# Substitutions in a minibinder for a cyanobacterial anti-sigma factor antagonist

The target is an anti-sigma factor antagonist from Cyanobacteriota.

Target sequence: MPGFDKVSPLRIDREIGQHCQIFRLSGIFDVFSVPTFCRVLEKSVEENPRNSILDFTDVDLIDSSSFGVLVDLCKKIQKNGGTLQIVGSPRVARVIQCLRLEQFLSLQPSVDAALRNLEKS

Starting binder: SEEERRVKEFIGRYVASVVKRMMDKGIKLEDVSDKLIDLIVDAAILFLMVEFGNEEHFRDPKVREKIRERVKEDLARYFEEEERRRRQ

This is the structural model for those sequences.
Amino acid sequence: MPGFDKVSPLRIDREIGQHCQIFRLSGIFDVFSVPTFCRVLEKSVEENPRNSILDFTDVDLIDSSSFGVLVDLCKKIQKNGGTLQIVGSPRVARVIQCLRLEQFLSLQPSVDAALRNLEKS
Amino acid sequence: SEEERRVKEFIGRYVASVVKRMMDKGIKLEDVSDKLIDLIVDAAILFLMVEFGNEEHFRDPKVREKIRERVKEDLARYFEEEERRRRQ
């Protein structure tokens, strides 16, 4: 039976690494979470614009409006010479596929994979 | 059918989460616009496609209309239930 094991508001934890910042997200990322996401990430990206990793492993749901925000953020970061990578789950990958967004978003299988990808100069 | 029951349950769980988050922000049922309802419906349909597959079915406008009516019903019900819960 499909269903939500947990239905929690979006939470975002920021971790600053050596060459990037990592945002660990959990809960529901939908139209009602977008203002919180934008407040946290836009400020953080402006302060450290190079490389960001969004870890969606514990995100239960993400909708099309939230992905629109991610695409816009990715374009902004790339314009300033940085990168945005998303660490996803099979569920998040299915959402990206349903929305036909594979071309616009770099989906990585793990934080370690995303970090290795940054080491490529 | 069993799948219809599971779909209704899924929609209900999502809408219940939406109601809690709207009430946390002070939004009342009377403040919920048709535009906001359609955003909730769009999200619910996407999640149903991911959970149940059958993308052609969930993209059918007639199915969308049925889901929209279910979302409206669930919004009204869960606003009432959550308001009662918070008063205890």

All structures here, and all judgments of whether binding rises, falls or holds, are computed rather than measured.

## 1. Y14V

Mutant Y14V has greatly diminished predicted binding. In the starting design Y14, on binder helix 1, lies against target F4 and L61 and hydrogen-bonds to target D30. Valine lacks both the ring and the hydroxyl, and probably cannot reach these partners. The variant finds no reliable placement on the target.

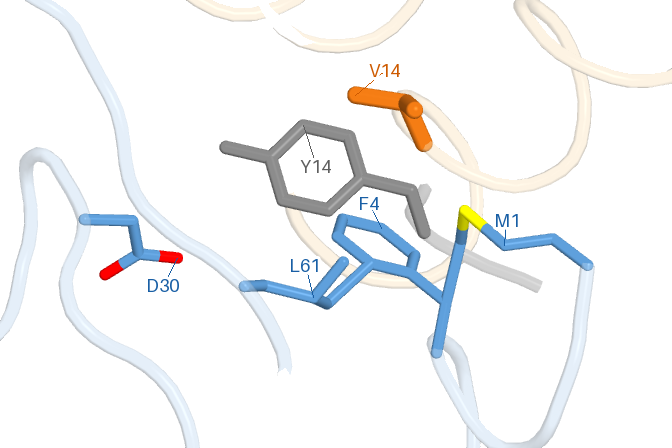
Y14V near target M1, F4, D30 and L61, with the old side chain gray, the new one orange and target residues blue. Here and below, any dashes link polar atoms that lie close in one sampled model; a bond that most other predictions lack is treated as absent in the text.

## 2. E9R+Y14W+E55R

Against the target, E9R+Y14W+E55R makes for a much worse predicted binder, with no dependable pose. Binder E9 has no steady contact to lose. Tryptophan keeps position 14 aromatic but adds bulk and drops the hydroxyl, while E55R, on helix 3, reverses a charge that pairs with target R100. Either could plausibly do the damage.

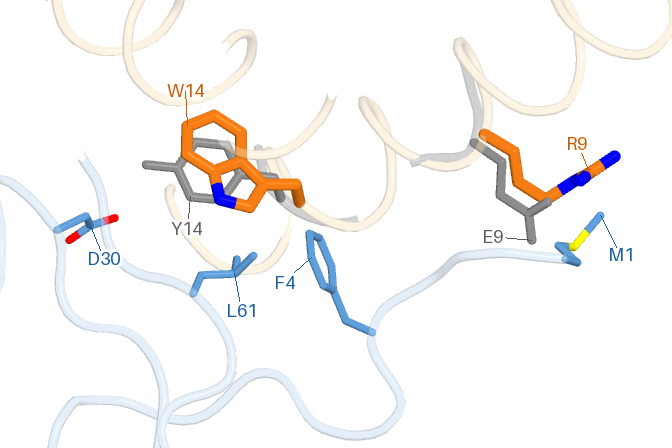
Y14W and E9R laid onto the earlier pose, with target M1, F4, D30 and L61.

## 3. E2D+S17A+L36A

The binder bearing E2D+S17A+L36A is expected to engage the target less tightly than the running best does. Its placement is uncertain. Beforehand, binder E2 has no regular partner, S17 touches target V7, and L36 on helix 2 covers target F32. Stripping hydrophobic cover from that ring may be costly, though L36A is not isolated.

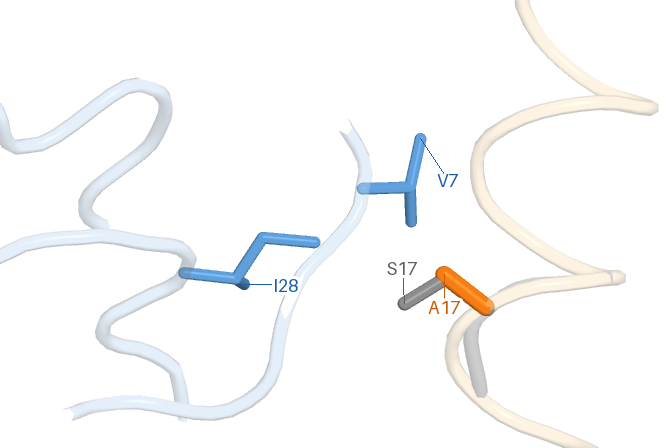
S17A laid onto the earlier pose, with target V7 and I28.

## 4. S17A+K25L

If S17A+K25L is introduced, the predicted verdict is improvement. Binder position 17 moves from target V7 to F4, and position 25 trades a hydrogen bond to the backbone of target F32 for nonpolar contact with that residue. Both helix 1 substitutions put hydrophobic groups beside a phenylalanine, which may explain their joint benefit.

Elsewhere, binder F10 gains target M1, and binder R21 gains target V7 and F32. Binder R13 eases off target F4, and binder Y14 and E51 lose their polar links to target D30 and R91, respectively. This variant becomes the running best.

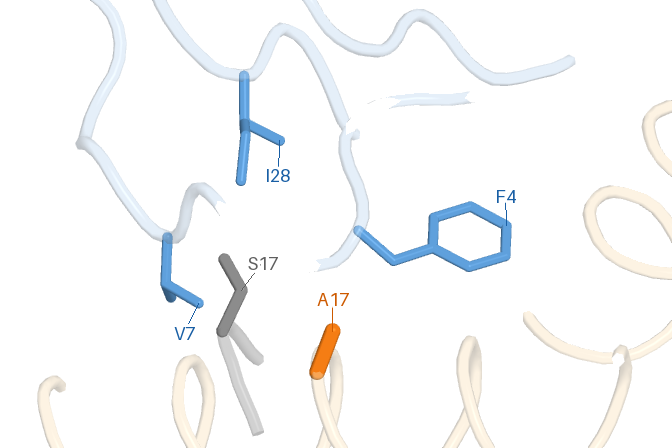
S17A with target F4, V7 and I28.

## 5. Y14L

Predicted affinity for Y14L is severely compromised, and no clear pose emerges. Binder Y14 now rests against target F4 without its hydrogen bond to D30, yet leucine still cannot replace it. Together with the valine and the tryptophan-containing variant, this suggests that tyrosine's particular size and flat shape matter beyond hydrophobicity.

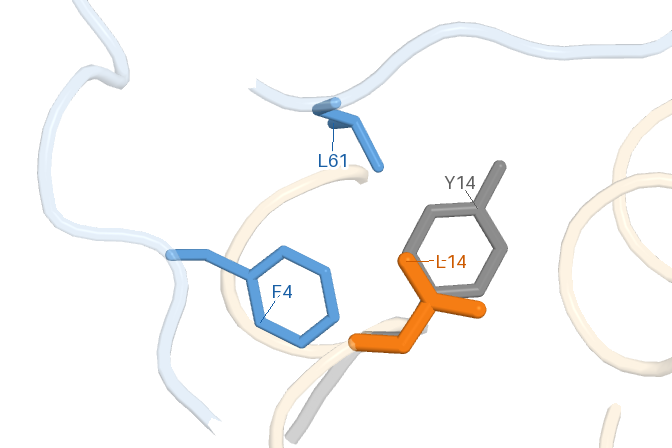
Y14L with target F4 and L61.

## 6. V18I+L36M

Mutant V18I+L36M shows diminished binding in the model. Both binder positions start against target F32. M36 keeps that contact, but I18 only grazes target F32 and D30, and binder I27 loses the ring. The salt bridge from binder E51 to target R91 returns without rescuing the variant. The fit around F32 seems sensitive even to conservative changes.

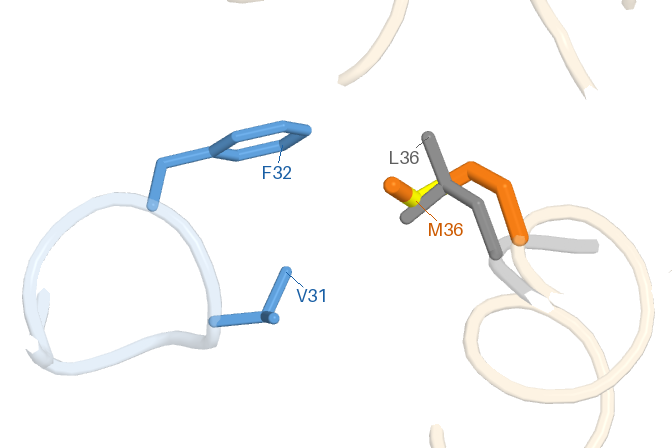
L36M with target V31 and F32.

## 7. F47L+E55S

F47L+E55S makes for a far worse computed binder, one that cannot be placed with confidence. F47, on binder helix 2, spans target F4, L61, I62 and D63, whereas binder E55 now only brushes target C98. Losing the broad aromatic face is the likelier cause, although the two substitutions come together.

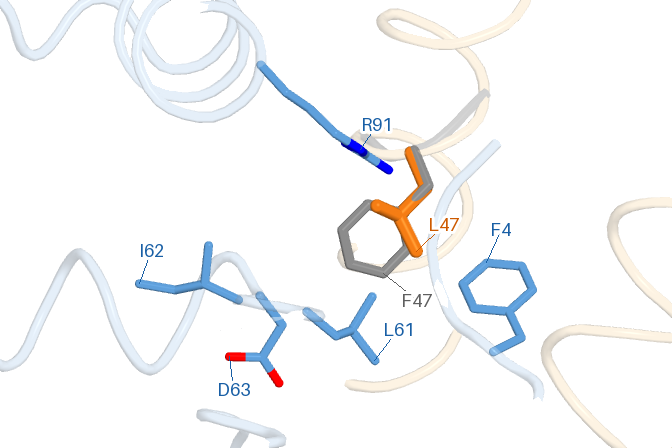
F47L laid onto the earlier pose, with target F4, L61, I62, D63 and R91.

## 8. V50A+E51M+R59L

The binder bearing V50A+E51M+R59L is predicted to hold the target far less tightly than the running best does, and its pose is unresolved. Alanine shortens the binder side chain lying against target V95, and methionine replaces a glutamate that skims target M1 and P2. R59L removes a like charge near target R100, but also a hydrogen bond to the backbone of target C98. The individual costs cannot be separated.

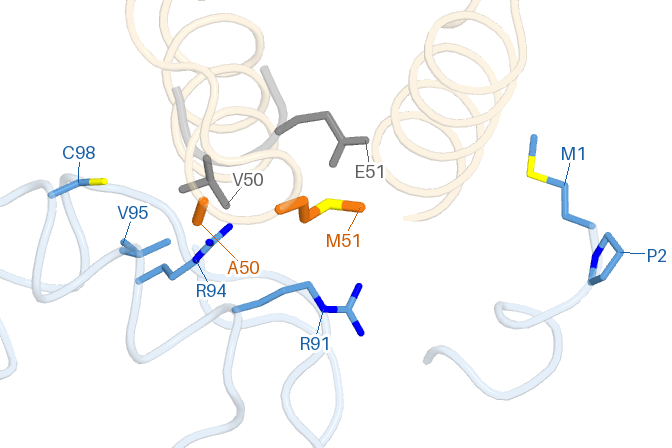
V50A and E51M with target M1, P2, R91, R94, V95 and C98.

## 9. L25I+D42S+F47V

With L25I+D42S+F47V, the computed verdict is severe impairment. No trustworthy pose remains. Isoleucine reshapes the binder's contact with target F32, and serine replaces an aspartate only lightly touching target S64. F47V again removes the ring spanning target F4 and L61 through D63, strengthening the suspicion that this site needs a large aromatic.

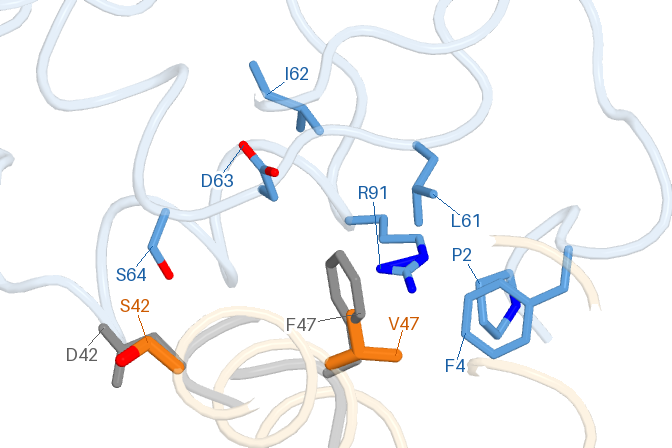
F47V and D42S laid onto the earlier pose, with target residues including F4, L61, I62, D63 and S64.

## 10. R21E+L46Q+E51R

Modelled affinity for R21E+L46Q+E51R is badly compromised, with no settled binding mode. Binder R21 forms a salt bridge with target D30, hydrogen-bonds to S33 and lies along V7 and F32, so glutamate would set acid against acid. L46Q brings a polar amide to target V95 and L99, and E51R reverses a charge at the binder's rim. The first two both look unfavorable.

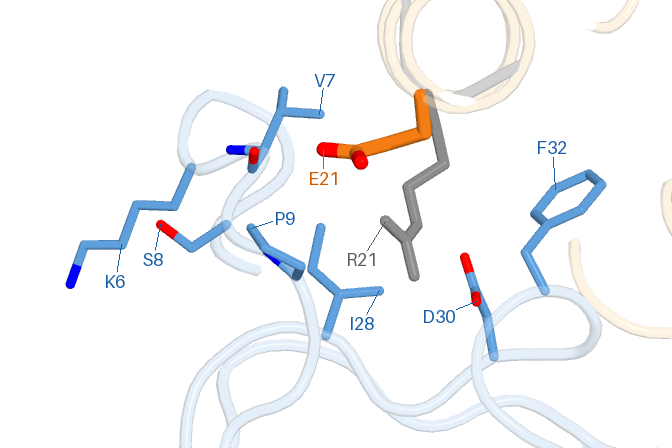
R21E laid onto the earlier pose, with target residues including V7, I28, D30 and F32.

## 11. R21E+V50I

Mutant R21E+V50I has sharply diminished predicted binding and no convincing pose. Isoleucine adds just a methylene to the binder side chain facing target V95. The repeated charge reversal opposite target D30 is the stronger suspect, though V50I cannot be cleared.

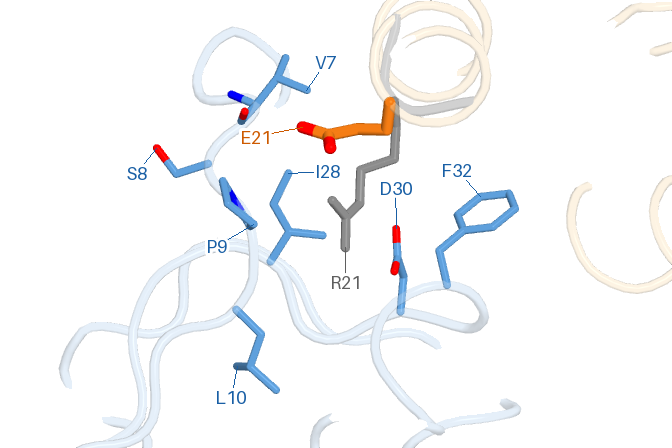
R21E laid onto the earlier pose, with target residues including V7, P9, I28, D30 and F32.

## 12. L46K

Against the target, L46K makes for a much poorer binder in the calculation, leaving the pose undefined. L46, on binder helix 2, nestles among target D63, S64, V95 and L99. Lysine might seem a partner for D63, but burying its charge beside V95 and L99 probably costs more than pairing could repay. That fits the earlier glutamine variant too.

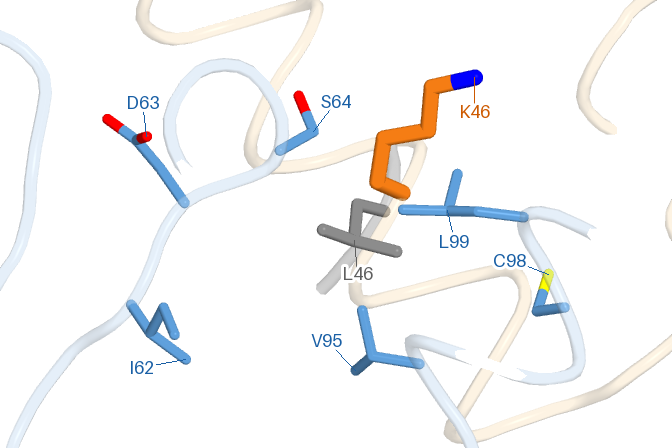
L46K with target I62, D63, S64, V95, C98 and L99.

## 13. E51L

The binder bearing E51L is expected to engage less tightly than the running best does. Glutamate skims target M1 and P2, and leucine extends this to F4, L61 and R91, all only glancingly. Binder Y14 regains its hydrogen bond to target D30, and binder I40 and A43 pick up target F32 and D63, respectively. However, binder Y14 and A17 lose target F4, and binder F10 loses target P2. Loosening helix 1 from the target's N-terminus may outweigh the gains.

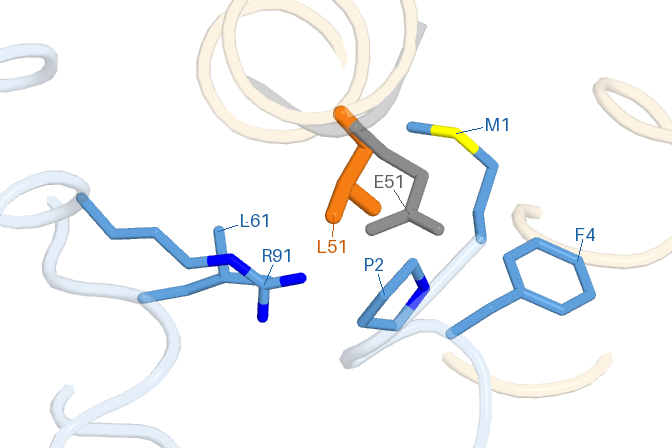
E51L with the old binder laid onto the new pose, beside target M1, P2, F4, L61 and R91.

## 14. V50L

If V50L is introduced, the modelled verdict is improvement. Valine at this helix 2 position reaches target V95, while leucine lies against both R94 and V95. Its longer reach probably fills the space beside that target helix better, and leucine also suits the binder's own helical backbone. Binder A43 gains target D63, while binder R21 loses target V7 and binder M49 loses target C98. V50L is carried forward.

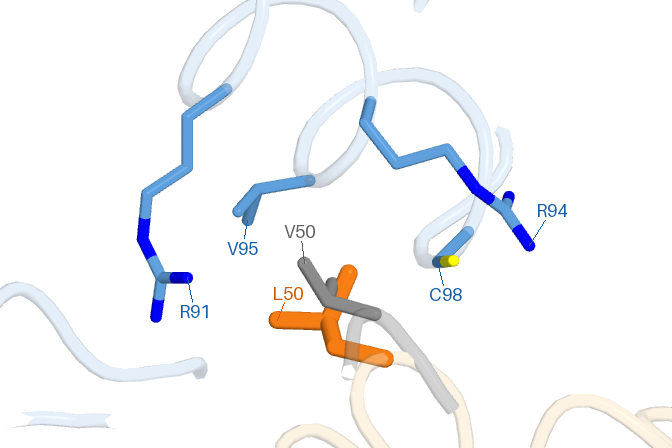
V50L with target R91, R94, V95 and C98.

## 15. M22A+L39K+R77K

Predicted affinity for M22A+L39K+R77K is improved. Binder A22 still touches target F32, and binder K39 still lies against target V31, presumably through its aliphatic stem. Position 77, on binder helix 4, has no steady target contact before or after. Binder R21 gains target I28, but these modest changes do not clearly explain the result. All three substitutions join the running best.

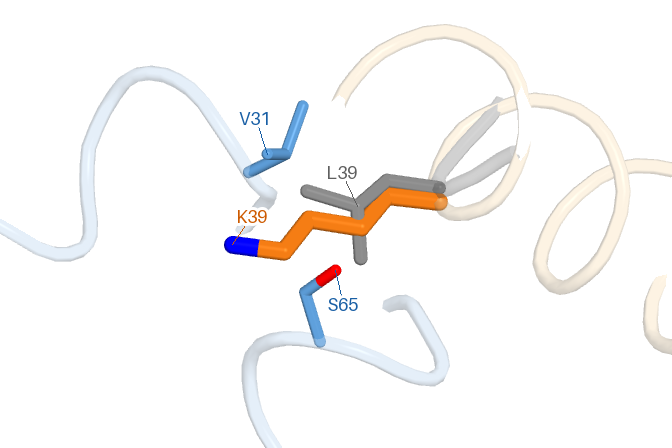
L39K with target V31 and S65.

## 16. F10I+V18T+E51D

Mutant F10I+V18T+E51D has greatly diminished computed binding. Binder I10 keeps target M1 but loses F4. T18 retains target F32 while bringing a hydroxyl to a nonpolar contact, and the shorter D51 loses its light touch on target M1. New salt bridges, from binder R13 to target D5 and from binder E56 to target R100, do not compensate. Poorer cover of the two target phenylalanines is a plausible cause.

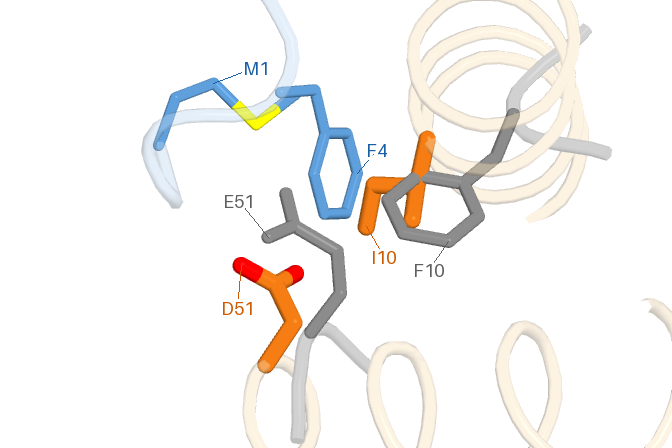
F10I and E51D with target M1 and F4.

## 17. R21L

R21L makes for a far worse predicted binder, without a credible pose. Binder R21 lays its stem against target I28 and F32 and pairs its charged tip with D30. Leucine offers hydrophobic surface but no charge. This isolated substitution, like both glutamate variants, points to the salt bridge as important.

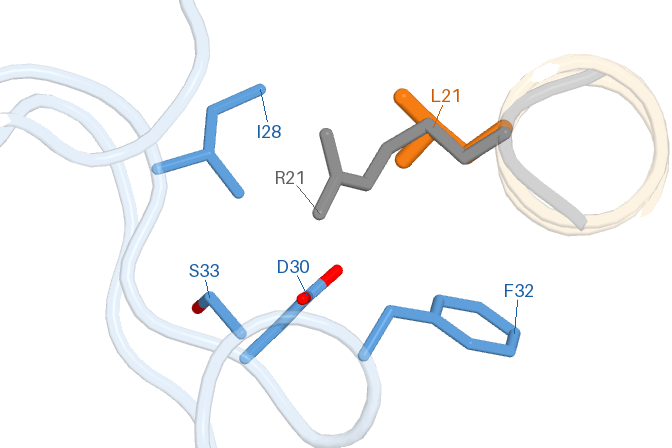
R21L laid onto the earlier pose, with target I28, D30, F32 and S33.

## 18. R13V+D42S

The binder bearing R13V+D42S is expected to engage about as tightly as the running best does. Binder R13 only grazes target M1 and F4, and valine makes firmer contact with M1. At binder position 42, a backbone hydrogen bond to target S64 fades to a slight touch. The effects may be small or may cancel, and neither substitution is kept.

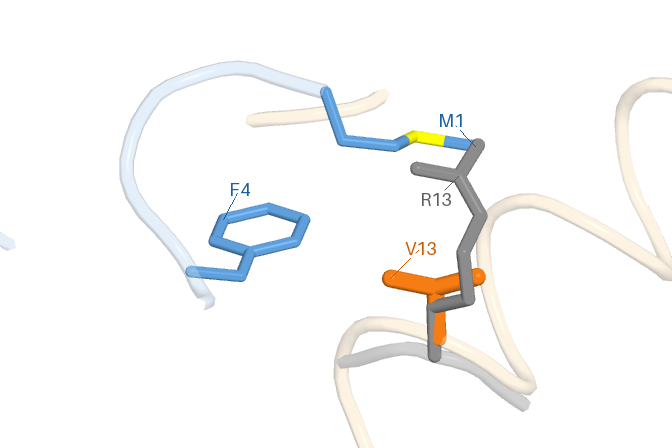
R13V with target M1 and F4.

## The final design

The best design overall is variant 15, carrying S17A+M22A+K25L+L39K+V50L+R77K. Its predicted binding is far better than that of the starting design, and its interface is modelled with confidence.

Final binder: SEEERRVKEFIGRYVAAVVKRAMDLGIKLEDVSDKLIDKIVDAAILFLMLEFGNEEHFRDPKVREKIRERVKEDLAKYFEEEERRRRQ

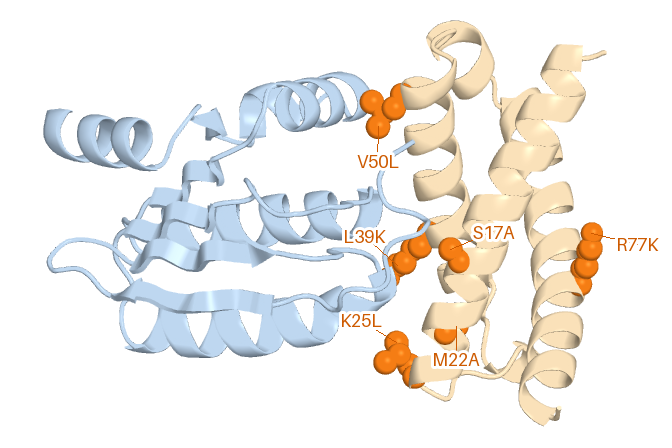
The final complex, with the target pale blue, the binder pale orange and side chains that differ from the start as orange spheres.

## What the target wants

The predictions favor close nonpolar cover of two target phenylalanines. Target F4 is met by the aromatic binder residues F10, Y14 and F47, with a small A17 alongside. F47 also spans target L61 through D63. Target F32 is surrounded by binder V18, A22, L25 and I27, while binder L36 and the stem of K39 cover neighboring V31.

Along the target's R94 to L99 stretch, the models favor leucines at binder positions 46 and 50. The best-supported polar requirement is arginine at binder position 21, opposite target D30. Binder E55 pairs with target R94 and binder R59 bonds to the backbone of target C98, but neither is tested alone.

Single substitutions argue against an aliphatic residue at binder position 14, loss of the charge at 21, a positive charge at 46 and leucine at 51. Combined variants suggest, less firmly, keeping the rings at 10 and 47. Positions 13 and 42 appear more tolerant, and extra salt bridges at the rim do not seem to make up for a poorer hydrophobic fit.